The target was an NADP-dependent oxidoreductase domain-containing protein from Eubacteriales.

Target sequence: MTYLGENIPKLGFGLMRLPQNNGEIDIEQVKEMVDRFMAAGFTYFDTAFGYNEGKSEIAARQALVERYPRESYQLATKLPAWEANSAAEARAMFQTSLERTGAGYFDFYLLQL

Starting minibinder: DPERARKILEIVEDLVEAQLEAVKARHPNDELRVTVEVRPNGLIVRIERRAGGRTKPAAVIAADGPRFSADERIRRSQ

Predicted structure:
Amino acid sequence: MTYLGENIPKLGFGLMRLPQNNGEIDIEQVKEMVDRFMAAGFTYFDTAFGYNEGKSEIAARQALVERYPRESYQLATKLPAWEANSAAEARAMFQTSLERTGAGYFDFYLLQL
Amino acid sequence: DPERARKILEIVEDLVEAQLEAVKARHPNDELRVTVEVRPNGLIVRIERRAGGRTKPAAVIAADGPRFSADERIRRSQ
Repeated sequence: MTYLGENIPKLGFGLMRLPQNNGEIDIEQVKEMVDRFMAAGFTYFDTAFGYNEGKSEIAARQALVERYPRESYQLATKLPAWEANSAAEARAMFQTSLERTGAGYFDFYLLQL
Repeated sequence: DPERARKILEIVEDLVEAQLEAVKARHPNDELRVTVEVRPNGLIVRIERRAGGRTKPAAVIAADGPRFSADERIRRSQ
């Protein structure tokens, strides 16, 4: 299956497991990792609604979205679709992810079934 | 399960509208094109934008498994 990421370099930055300091995400280290990743020529970032109880999406805002031009990267996130009982509930989760990340829109939005 | 499939389609339709609104808000002067690919196990919606003579992806919405667009190496890149 290649059509979703066909024209994007295959290496991506996953925000599921981020470095922590005293149980909190170490945002300064995440910023460093993002900078090295971007300097190496890669642009794809992957998070999800539930990663680290929503803190991964916030970390994406702090380390990536606030610091790089929006068109210089692709941000993917995910909806736990079976947890949404209606379009309204799914829309609310989508809006929460937009608010957390500050992304304006998502390059990839995956409904986890 | 026909009822679950119907609920997913309603969610996808609404989320496509939400992403169209969001992309248009960010790129109000770009032409937008939506294409839909229906597959036996899922649905892929692509929003493309045309800016300055270039056509580029703007957003993709996929209703598919969690390993669809990510492989094990992407998760390990941290």

All structures and effects on binding described here were computed, and none has been tested experimentally.

## Candidate 1: L15F and E21L

L15F with E21L was predicted to be severely damaging relative to the starting design. In the binder's first helix, L15 had rested against target F94, Y109 and L111, while E21 formed a salt bridge with target R91. The mutant could not be placed reliably, so crowding by phenylalanine and loss of the charge pair remained only possible causes.

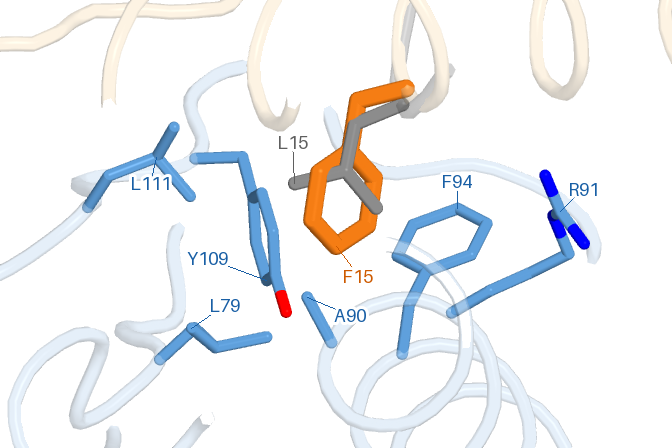
L15F near target F94, Y109 and L111, with the old side chain gray, the new one orange and target residues blue. Each close-up shows one of several predicted models, with close polar atoms joined by dashes; the description keeps to bonds found in a majority of the models.

## Candidate 2: I44Y and Q78I

Together, I44Y and Q78I were predicted to be neutral. Tyrosine preserved the second strand's contact with target L4, and the binder's terminal residue stayed marginal, grazing target M33. Binder R46 lost its hydrogen bond to the target Y3 backbone, perhaps offset by new packing elsewhere.

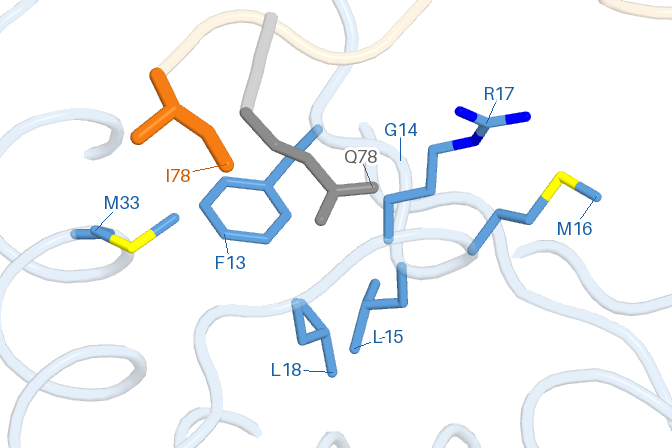
Q78I beside target F13 and M33.

## Candidate 3: I44Y and F68W

Pairing I44Y with F68W was expected to neither help nor hurt. Tyrosine again lay against target L4. Position 68, in the binder's second helix, made no lasting target contact with either ring, so the larger tryptophan apparently had little to offer.

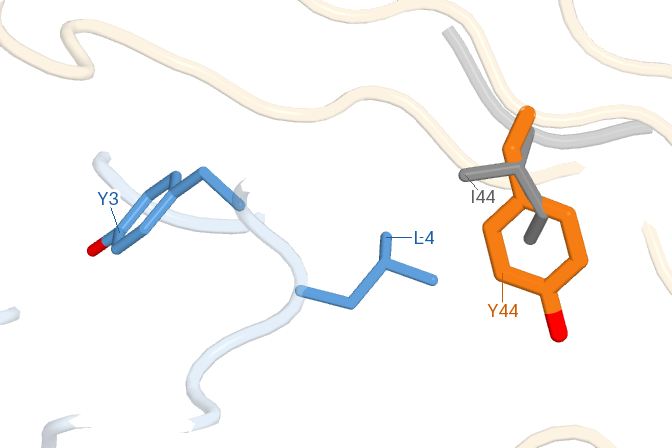
I44Y with target Y3 and L4.

## Candidate 4: A22P and R73E

A22P and R73E were predicted to be deleterious in combination. Proline still met target Y105, but the binder shifted, separating its A18 and E21 from target R91 and its V23 from Y105. Proline lacks the amide hydrogen a helix normally needs and may have distorted this stretch. Position 73 in the second helix had no stable contact, though its charge reversal could have contributed.

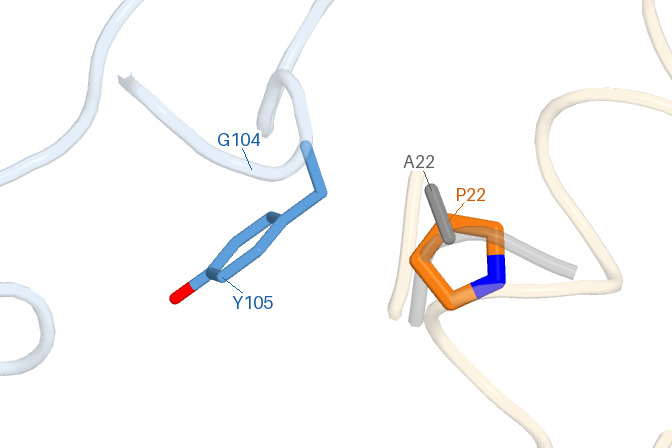
A22P next to target G104 and Y105.

## Candidate 5: E10P and R26Y

The mutations E10P and R26Y were predicted to be tolerated, without gain. At the end of the first helix, tyrosine kept arginine's packing with target R70 and Y105 and added G104. Position 10 only brushed target A87 before and after, and being peripheral may have let it accept proline.

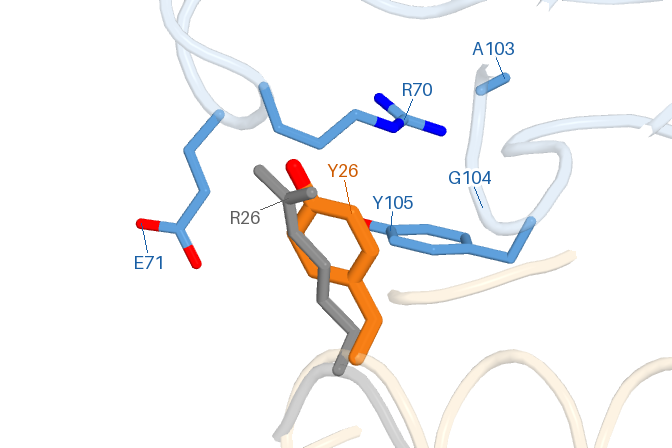
R26Y among target R70, G104 and Y105.

## Candidate 6: E37R and A58S

Little change in binding was expected from E37R with A58S. Arginine on the first strand came just within reach of target Y3 and L4, while serine on the third skimmed target F106 and D107. The binder moved, but neither side chain became a substantial part of the interface.

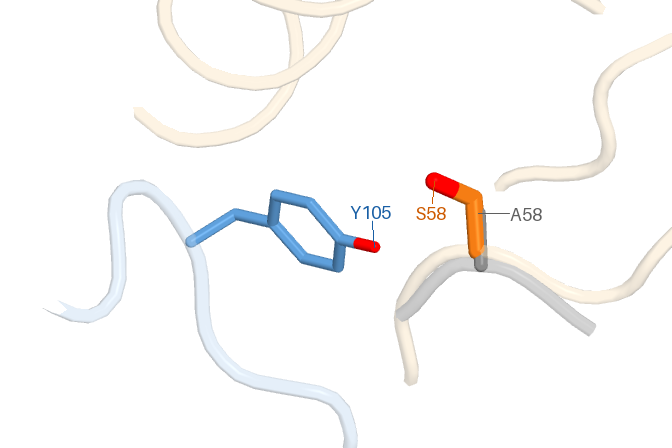
A58S near target Y105.

## Candidate 7: I11T and F68I

I11T with F68I was expected to hurt. In the first helix, I11 had packed against target S86 and A90. Threonine met A87 and L111 instead, in a shifted pose that cost binder D14 its packing on target A87. Position 68 remained unengaged, making the smaller, more polar residue at 11 the likelier cause, though it was not tested alone.

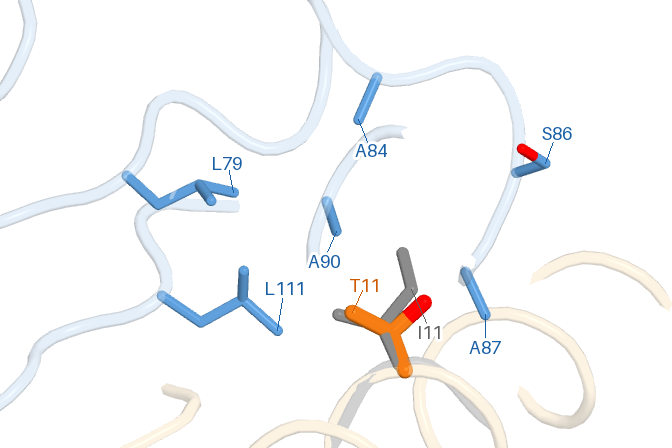
I11T with target S86, A87, A90 and L111.

## Candidate 8: I44V and F68T

The combination of I44V and F68T was predicted to be neutral. The shorter valine no longer held target L4, and threonine at 68 found no steady partner. This suggested that neither the contact from binder position 44 nor a ring at 68 was essential.

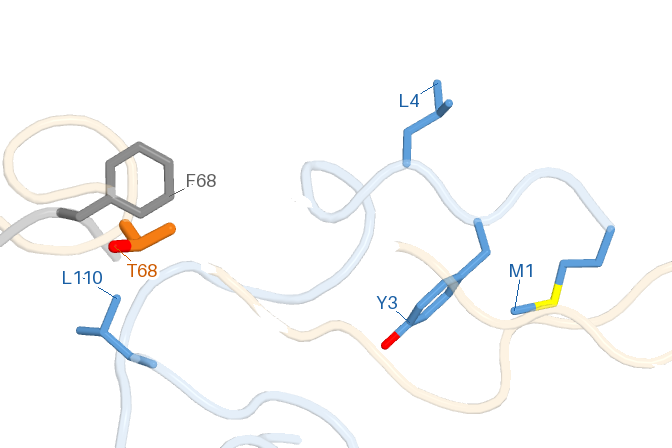
F68T with target M1, Y3, L4 and L110.

## Candidate 9: A18G and D64A

A18G and D64A were predicted to be tolerated but no better. Glycine gave up most of alanine's packing between the first helix and target R91 and F94. In the loop after the third strand, A64 retained backbone hydrogen bonding with target L111 and extended it to L113. The loss and gain may have canceled.

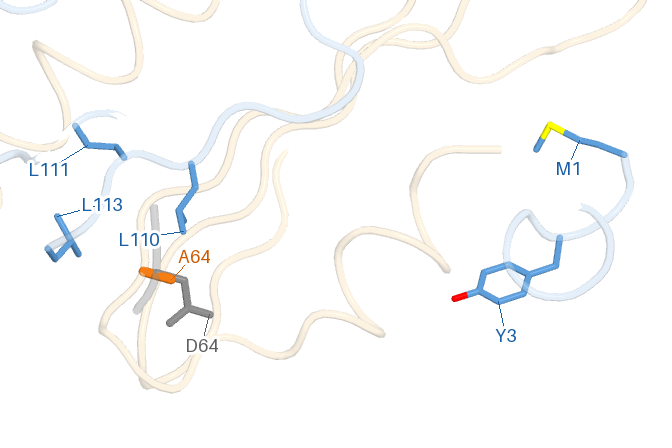
D64A alongside target L111 and L113.

## Candidate 10: I61Y and Q78L

I61Y with Q78L was predicted to be strongly deleterious. No dependable pose emerged, so contacts could not explain the result. Both original residues had touched the target only lightly, but I61 sat between binder V60 and A62, whose backbones paired with a target strand. A bulky ring there might have disturbed that pairing.

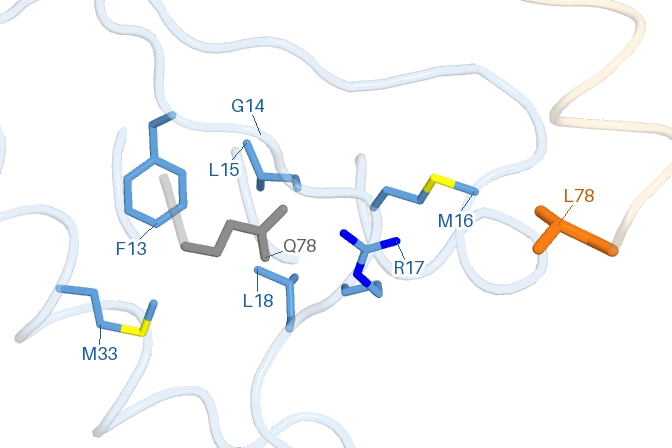
Q78L near target F13 and M33, with the variant superimposed on the earlier design's pose.

## Candidate 11: D14A and H27F

D14A with H27F was predicted to be highly advantageous, and this candidate replaced the starting sequence as the best design so far. In the first helix, alanine stayed against target A87 but gave up the salt bridge and backbone hydrogen bond to target R91. In the following loop, phenylalanine exchanged histidine's hydrogen bond to target E71 for packing against E71 and Y105.

Binder I11 also gained contact with target L111, and binder L15 with target A90. Better nonpolar packing along the helix plausibly outweighed the lost polar bonds, although neither mutation could be credited separately. Both were carried forward.

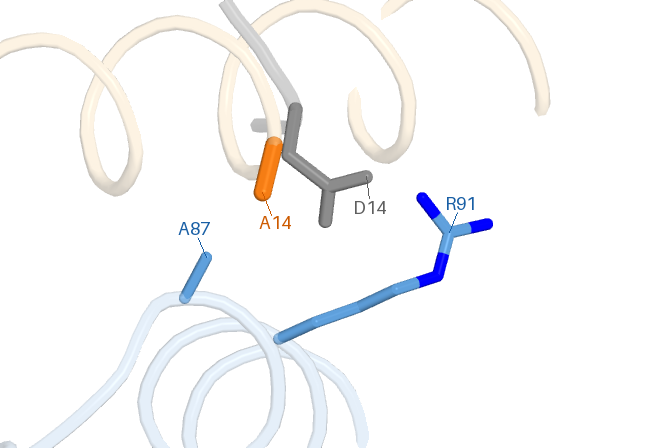
D14A beside target A87 and R91.

## Candidate 12: I74L and S77Y

Added to the best design so far, I74L and S77Y were predicted to be neutral. In the second helix, position 74 lost its faint contact with target K10 through G12, and position 77 lost backbone hydrogen bonding with G12. This end of the binder seemed to contribute little.

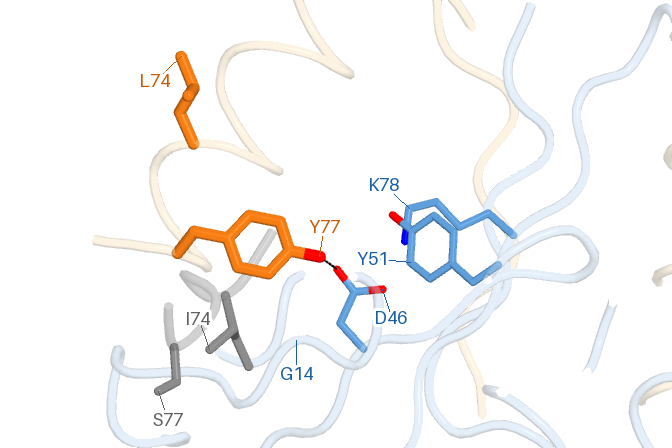
S77Y and I74L with target G14, D46, Y51 and K78, the old binder overlaid on the new pose.

## Candidate 13: D71E and R75S

D71E plus R75S was expected to leave binding essentially unchanged. Binder position 71 had no persistent contact with either acid, while serine at 75 lost the backbone hydrogen bonds to target K10 and G12. Again, the second helix's contacts looked dispensable.

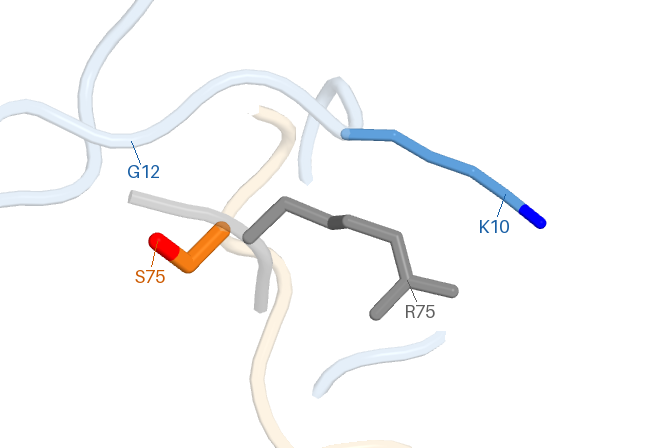
R75S near target K10 and G12.

## Candidate 14: E21R and I61F

Introducing E21R and I61F was predicted to be damaging. Arginine removed the salt bridge to target R91 and put a like charge nearby. Phenylalanine packed more fully on target Y109, but binder A18 lost its packing with target R91, as did binder Q19 with target F106. Either the charge reversal or the ring's bulk could have been responsible.

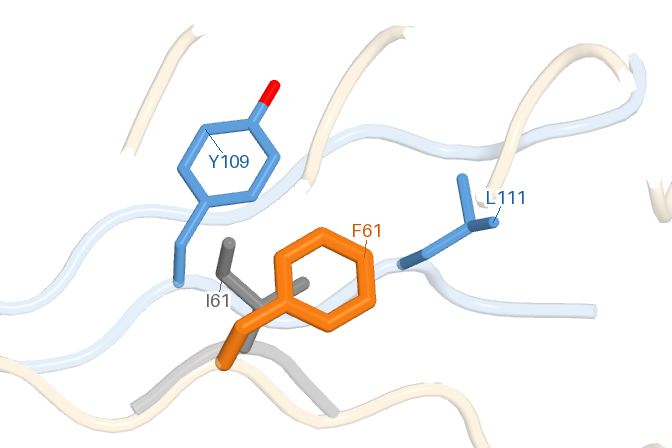
I61F with target Y109 and L111.

## Candidate 15: V60K and I61M

V60K together with I61M was expected to hurt. V60 had lain against target L4 and F108 and shared backbone hydrogen bonds with target D107 and Y109. Neither new residue held the target, and binder A62 lost its pairing too. The binder shifted so that its N41 and L43 paired with target L113 and L111 instead. Lysine probably suited valine's hydrophobic site poorly, and both mutations removed the beta branching that favors strands.

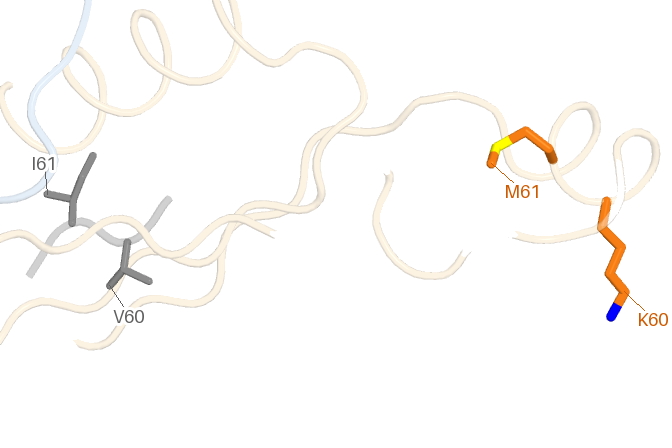
V60K and I61M, with the old binder overlaid on the new pose and no target residue close enough to draw.

## Candidate 16: E17D and D64Y

For E17D with D64Y, the predicted effect was neutral. Either acid at 17 in the first helix only grazed target R91. Tyrosine at 64 kept the hydrogen bonds to target L111 and L113. These ran through the backbone, which probably explained why aspartate, alanine and tyrosine were all accommodated.

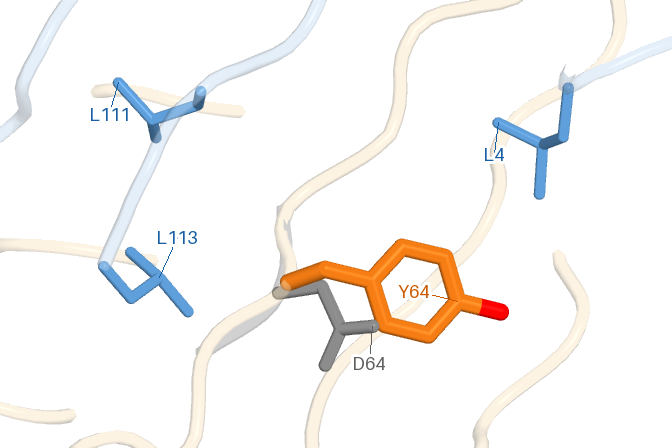
D64Y with target L4, L111 and L113.

## Candidate 17: I61V and A63V

I61V and A63V were predicted to be beneficial, and both were kept. On the third strand, V61 still only brushed target Y109, while V63 met target L111 and L113 as alanine had. Binder R46 gained packing with target Y3. Valine may have filled the space at 63 better while favoring strand geometry at both positions, but the similar contacts left the cause uncertain.

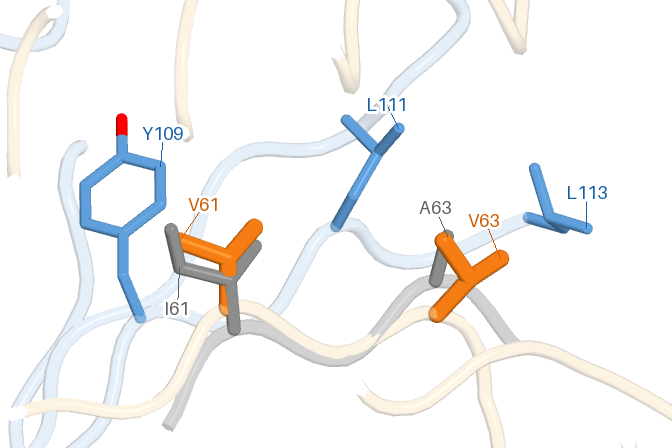
A63V and I61V alongside target Y109, L111 and L113.

## What the predictions favor

The best design overall was candidate 17, carrying D14A, H27F, I61V and A63V. It was predicted to bind far better than the starting design, with a confidently modeled interface.

Final sequence: DPERARKILEIVEALVEAQLEAVKARFPNDELRVTVEVRPNGLIVRIERRAGGRTKPAAVVAVDGPRFSADERIRRSQ

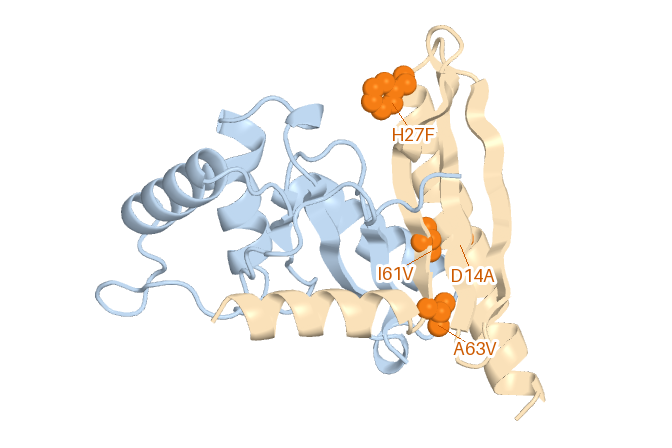
The whole final complex, with the target pale blue, the binder pale orange and side chains that differ from the start as orange spheres.

The predictions favored a binder that held this target with a helix and a strand. Along the binder's first helix, that meant aliphatic I8, I11 and L15 against the patch formed by target A90, F94, Y109, L111 and L113, with small alanines at 14, 18 and 22. Binder V23, R26 and an aromatic F27 gathered around target Y105. Polar links ran from binder Q19 to the target F106 backbone, from the acidic E21 to target R91, and from the basic R49 to target E71.

On the binder's third strand, the models favored backbone pairing through V60 and A62, with compact, hydrophobic valines at 60, 61 and 63. Binder positions 44 and 64 and much of the second helix were permissive. Because mutations came in pairs, the warnings remain inferences, but the predictions argued against an aromatic at binder position 15 or 61, a polar residue at 11, loss of the acid at 21, proline at 22 and a charge at 60.